Q: The target is an IS110 family transposase: MTIQTPIVGIDVAKESLSLYRLDTQQASTLANARSTILAWLKTLPADCSLAIEATSTYHVLLADLAYQRGHRIYVIDGYRLSNYRKGIGGRVKNDQSDARLLARYLAHEQRQLRPWKPTSKAY

The starting minibinder is: GLSLEQLREGLKFIMRKEGVSDEETDKFFERNKNNPIMMITIAAAVENYIKGPEDAKTNIRFIKKVIKLQQ

Predicted complex (target, then binder):
């Protein structure tokens, strides 16, 4: 059995990040701040794949810092996530966190997605 | 870094300013002292508060919300 790079699903809010590591099946929460994100990234294996949902601009800090550390970032739009949730069954949609759903989505769809790249800025 | 007890006492100091009792903060700390991801946020709140309270605002608001949910 060959395991792909570790996958982390991340549900991003203004002040918090809900994290789900697919390989360890562990859920956790983290403040959405530079110092905490940098410290958390140090705990990850190299070259993880991170799945996030685009939510206003709250994900940009995390995405930038994770990209700089060499991780692959996949920004999942809400329409695709909603359709995926419907496709995996309707019994217990409320029992799955969005972070877990994002991780599972990426695990199934990664070949069809392109990694996110930061916007080039000179300033 | 700060020891576990320094983090606990530092967090109590900070959270008193947010209207959180020492008992509430101790309960939160005991619940989370073995949670390495939560300890990242706790340590950042305390250490950044000493250096510049503005860097700690997001961390402190996050911790306050978690404490209120545990009520």
């Amino acid at each position: 059995m060959t395991i792909q790079t570790p996958i982390v699903g991340i549900d991003v809010a203004k002040e918090s990040l809900s994290l789900y590591r697919l390989d360890t099946q562990q859920a956790s929460t983290l403040a959405n701040a530079r110092s905490t994100i940098l410290a958390w990234l140090k705990t990850l294996p190299a070259d993880c794949s991170l799945a996030i949902e685009a939510t206003s601009t709250y994900h940009v800090l995390l995405a930038d810092l994770a990209y700089q550390r060499g991780h692959r970032i996949y920004v999942i739009d809400g329409y695709r996530l909603s359709n995926y949730r419907k496709g995996i069954g309707g019994r217990v949609k409320n029992d799955q966190s969005d972070a877990r759903l994002l991780a599972r989505y990426l695990a199934h769809e990664q070949r069809q997605l392109r990694p996110w790249k930061p916007t080039s800025k000179a300033y | 870094g700060l020891s576990l007890e320094q983090l606990r006492e530092g967090l109590k100091f900070i959270m008193r300013k947010e209207g959180v009792s020492d008992e509430e903060t101790d309960k939160f700390f005991e619940r989370n002292k073995n949670n390495p991801i939560m300890m990242i946020t706790i340590a950042a709140a305390v250490e950044n508060y000493i250096k510049g309270p503005e860097d700690a605002k997001t961390n402190i608001r996050f911790i306050k919300k978690v404490i209120k949910l545990q009520q």

A: All the structures and changes in binding discussed here come from computation, not measurement.

Q: Is the binder substitution V66Q harmful or helpful?

A: Helpful, apparently, with a large predicted gain. V66, in the binder's fourth helix, has no lasting contact with the target, and glutamine only grazes target T29. Binder T41 also comes to rest against target T36. A polar side chain may suit this edge of the interface, but such modest changes hardly explain the size of the gain. V66Q is carried forward.

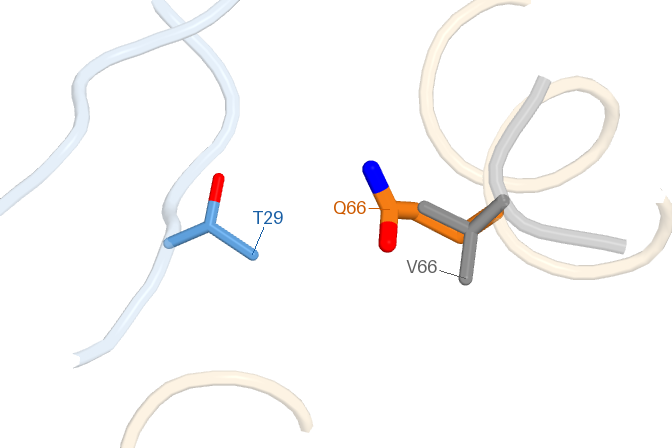
V66Q is shown near target T29, with the old side chain gray, the new one orange and the target residue blue. These views use one predicted model apiece and draw its polar contacts as dashes; the text follows the consensus of the predictions, so the two can differ.

Q: Tell me whether F62P affects how the binder binds the target.

A: It seems to: predicted binding is far weaker than in the best design so far. F62, also in the fourth helix, lies against the target's strand residues S16, T29, L30 and A31. With proline, the binder cannot be placed reliably. Proline removes the ring and tends to disrupt helices, and either could be responsible.

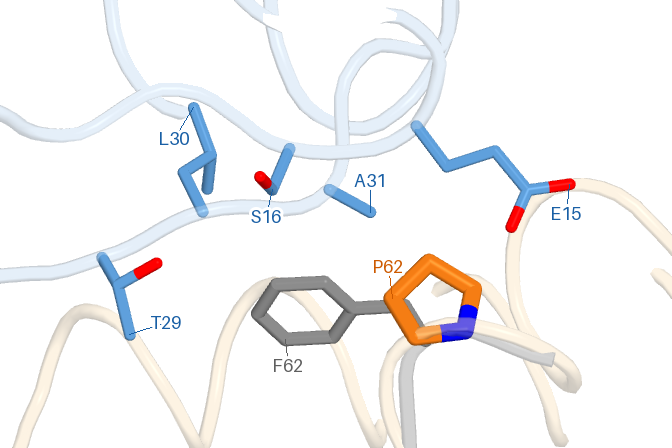
F62P is laid onto the earlier design's pose, beside target E15, S16, T29, L30 and A31.

Q: How would you characterise the impact of F62Y on the bound state?

A: The modelled bound state is greatly destabilised. Tyrosine keeps the ring that covers the target's strands, yet no convincing arrangement of the complex emerges. Its added hydroxyl may lack room, or be buried without a hydrogen-bond partner. The binder keeps F62.

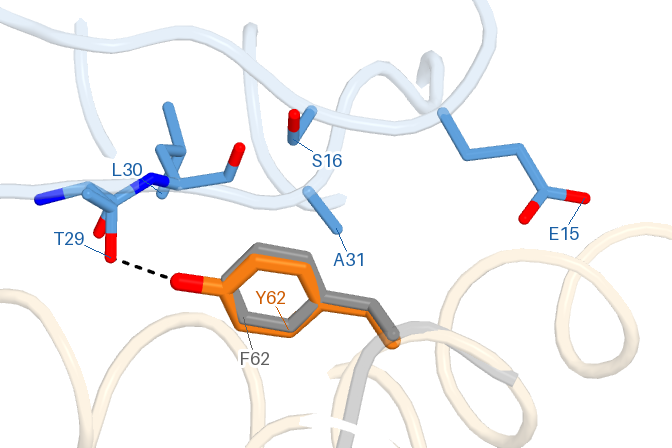
F62Y is shown with target E15, S16, T29, L30 and A31.

Q: Does N48D help or harm?

A: It helps, according to the prediction. In the binder's third helix, both asparagine and aspartate hydrogen-bond to S35, on a target helix. The partner is unchanged, so the gain may come from the charged carboxylate being a stronger acceptor than the amide. This candidate, carrying N48D+V66Q, becomes the best design so far.

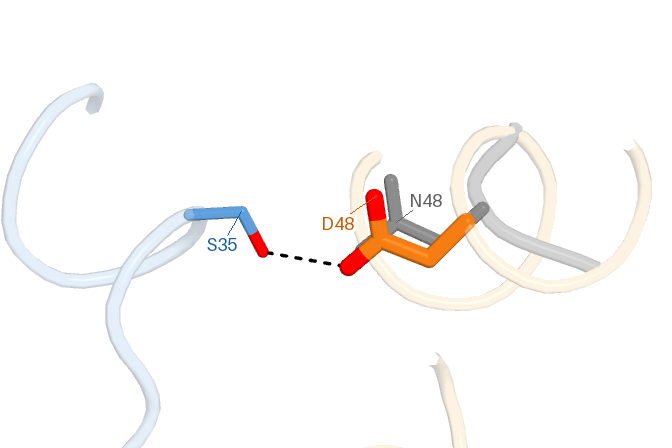
N48D is shown beside target S35.

Q: Tell me whether T41I changes binding.

A: It seems to: computed binding weakens sharply. T41, in the binder's third helix, hydrogen-bonds to the backbone of target A31 and sits against that residue and target T36. With isoleucine, the binder has no dependable position on the target. Isoleucine is bulkier and has no hydroxyl, so it probably crowds a backbone group it cannot satisfy.

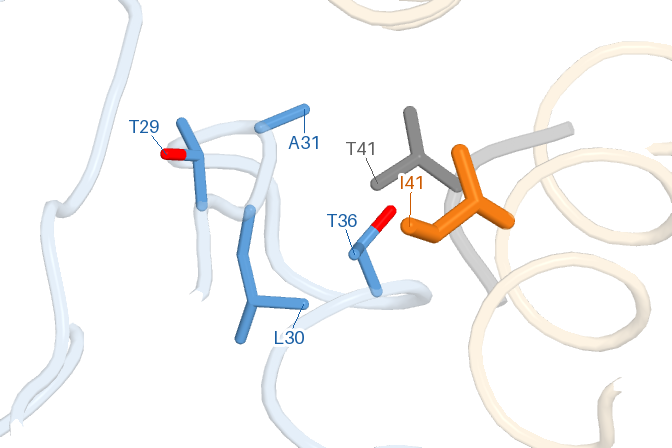
T41I is shown with target T29, L30, A31 and T36.

Q: What does N59R do to the bound state?

A: It is predicted to destabilise it severely. N59, in the binder's fourth helix, only brushes target A31, A33, S35 and T36, but with arginine the placement of the whole binder becomes uncertain. Light contact need not mean spare room, and a long, charged side chain may be hard to accommodate here.

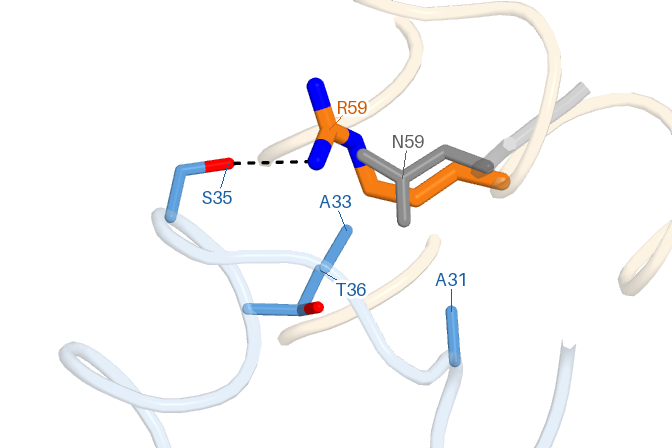
N59R is shown with target A31, A33, S35 and T36.

Q: Is T41N harmful or helpful?

A: Helpful, apparently: predicted binding improves. Asparagine keeps the hydrogen bond to the backbone of target A31 and also bonds to the backbone of target T29, while its packing shifts from target A31 and T36 to L30. An amide can both donate and accept, which probably suits the exposed edge of a strand. The gain comes even though binder I40 loses touch with target L30, and binder T58 with target A33. The best design so far now carries T41N+N48D+V66Q.

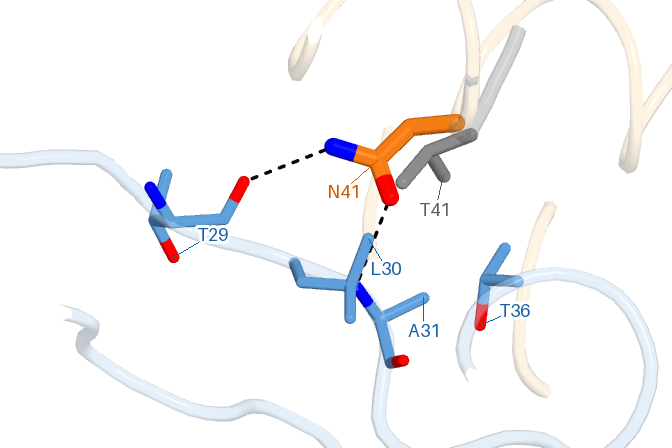
T41N is shown with target T29, L30, A31 and T36.

Q: Does N41S affect how the binder holds the target?

A: It seems to: binding is expected to weaken. Serine still bonds to the backbone of target A31, but gives up the bond to target T29 and the packing against target L30. Binder I40 regains its contact with that leucine, evidently without making up the difference. Serine is probably too short to bridge the strand as asparagine does, and N41 stays.

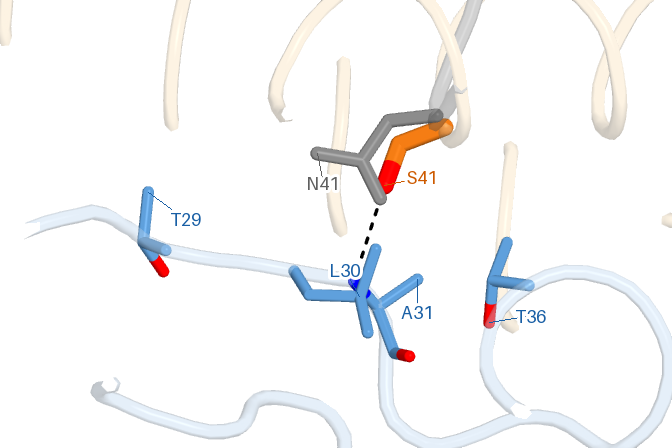
N41S is shown with target T29, L30, A31 and T36.

Q: How would you characterise the effect of N59H on the bound state?

A: The bound state is destabilised in the model. Histidine skims target A31, A33, S35 and T36 just as asparagine does, while neighbouring binder T58 loses its contact with target E15. The ring may nudge this part of the helix out of place while adding nothing useful.

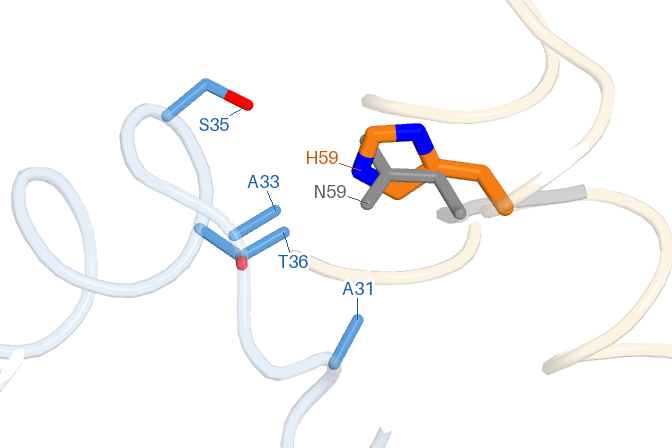
N59H is shown with target A31, A33, S35 and T36.

Q: Does I40H harm or help?

A: It harms predicted binding considerably. I40, in the binder's third helix, nestles against T36, A39 and W40 on the target's helix, and histidine retains only the contact with A39. This largely nonpolar patch probably suits a branched hydrocarbon much better than a flat, polar ring.

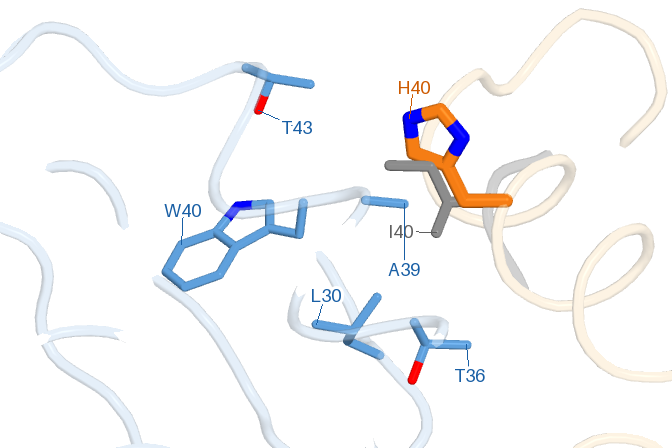
I40H is shown with target L30, T36, A39, W40 and T43.

Q: Tell me whether I37E makes a difference to binding.

A: It seems to: modelled binding weakens. I37, in the binder's third helix, rests on the target's strand at S28 and L30. Glutamate keeps the contact with S28 but leaves L30, and a new hydrogen bond from binder N59 to target S35 does not rescue the candidate. The likely cost is putting a charge where a nonpolar side chain covers the leucine.

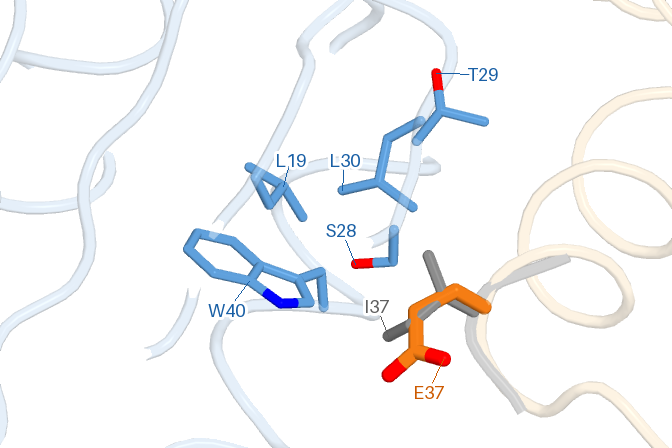
I37E is shown with target L19, S28, T29, L30 and W40.

Q: What is the impact of I37V on the bound state?

A: The computed bound state is essentially unaltered. Valine touches target S28 and L30 as isoleucine does, which suggests that a slightly smaller nonpolar side chain is enough here. With no clear gain, the best design so far keeps I37.

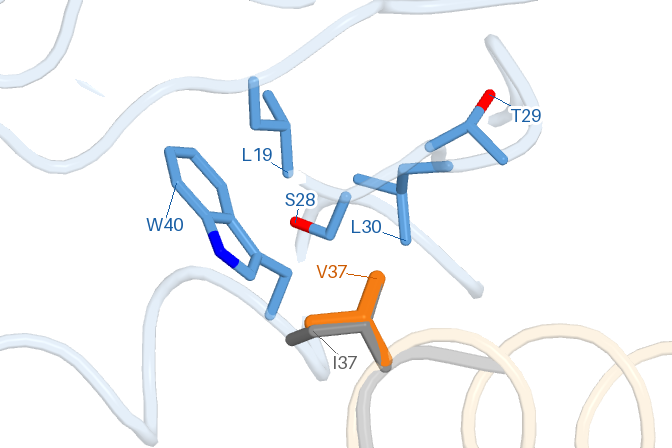
I37V is shown with target L19, S28, T29, L30 and W40.

Q: Is F62V harmful or helpful?

A: Harmful, by the prediction. Valine keeps contact with target A31 and picks up target E15, but no longer reaches target S16, T29 or L30. Binder I40 does return to target L30. Valine is nonpolar, but it seems too small to cover the surface that phenylalanine spans.

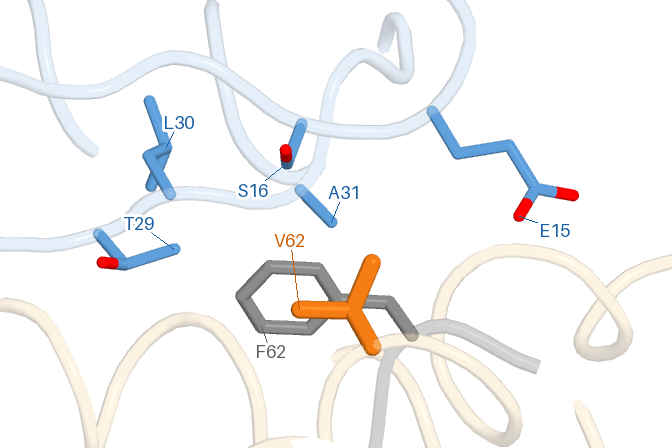
F62V is shown with target E15, S16, T29, L30 and A31.

Q: Tell me whether N59Y affects binding to the target.

A: It seems to: predicted binding weakens. Where asparagine makes only glancing contact, tyrosine presses against target A31, A33 and T36 and hydrogen-bonds to target S35. However, binder D48 loses its own bond to that serine, and binder T58 comes away from target E15. The large ring appears to make its contacts at the expense of more useful ones.

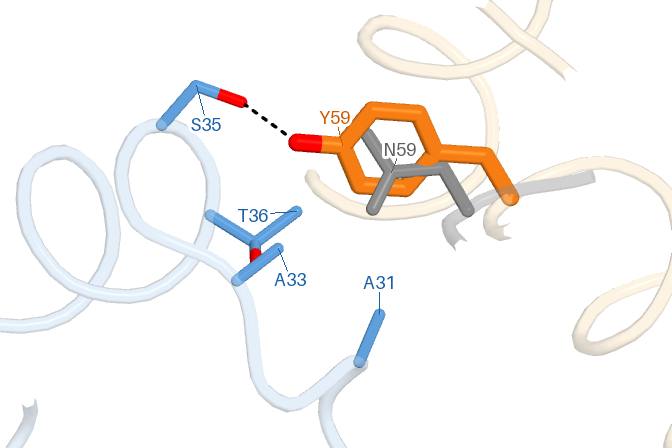
N59Y is shown with target A31, A33, S35 and T36.

Q: How would you describe the bound state after R61N?

A: Its predicted stability is about the same. R61, in the binder's fourth helix, lies against E15 in a target loop and forms a salt bridge with it. Asparagine makes a hydrogen bond to the same glutamate instead. A neutral polar partner may suffice, perhaps because salt bridges open to water often contribute little. R61 is retained.

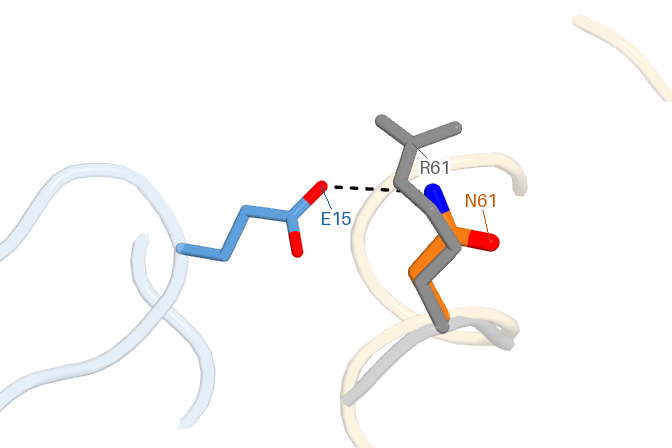
R61N is shown beside target E15.

Q: Does Q66Y help or harm?

A: It harms, apparently: computed binding is weaker. Tyrosine, like glutamine, scarcely reaches target T29, so the contacts do not account for the difference. Glutamine outranks both valine and tyrosine, which may reflect a preference for a flexible, polar side chain here.

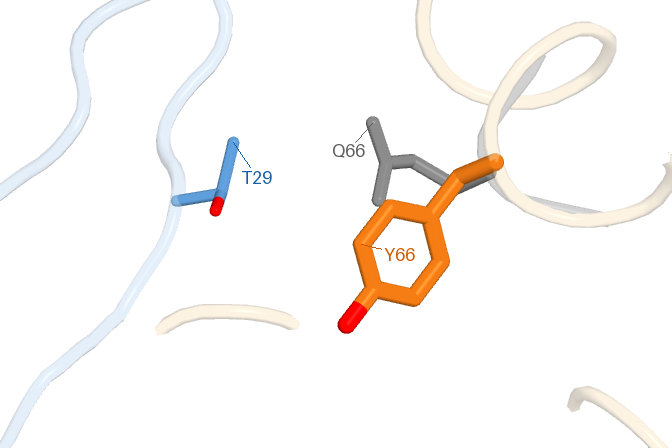
Q66Y is shown beside target T29.

Q: Which design comes out best overall?

A: The one carrying T41N+N48D+V66Q. It is predicted to bind far better than the starting design, and its interface is modelled with confidence.

Its sequence is: GLSLEQLREGLKFIMRKEGVSDEETDKFFERNKNNPIMMINIAAAVEDYIKGPEDAKTNIRFIKKQIKLQQ

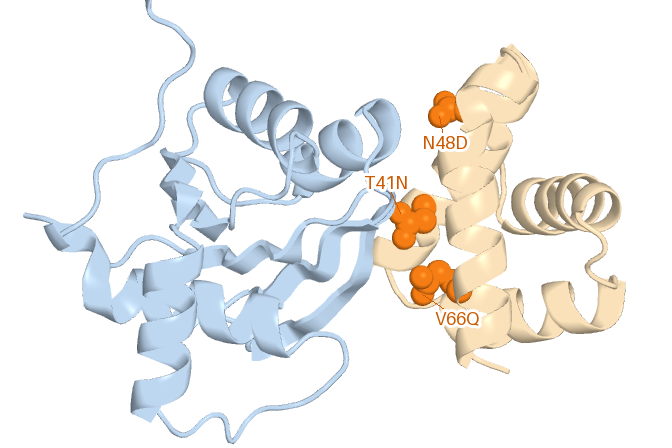
The whole final complex is shown with the target pale blue, the binder pale orange and the side chains of T41N+N48D+V66Q as orange spheres.

Q: What does this target want from a binder?

A: The predictions favour a binder whose third and fourth helices cover the target's strand from S28 to A31 and the helix beside it. Binder positions 37, 40 and 62 supply the nonpolar contact. Position 37 takes isoleucine or valine against target L30, position 40 favours isoleucine against target T36, A39 and W40, and position 62 favours phenylalanine across the strands.

Among the polar contacts, the predictions favour asparagine at binder position 41, bonding to the backbone of target T29 and A31, and aspartate at binder position 48, bonding to target S35. Target E15 is served about equally by arginine or asparagine at binder position 61, with binder T58 alongside. Glutamine does best of the residues tried at binder position 66, for reasons the contacts leave unclear.

On the binder, the predictions argue against glutamate at 37, histidine at 40, isoleucine or serine at 41, and proline, tyrosine or valine at 62. They also disfavour enlarging N59, where even a side chain that makes new contacts can displace those of its neighbours.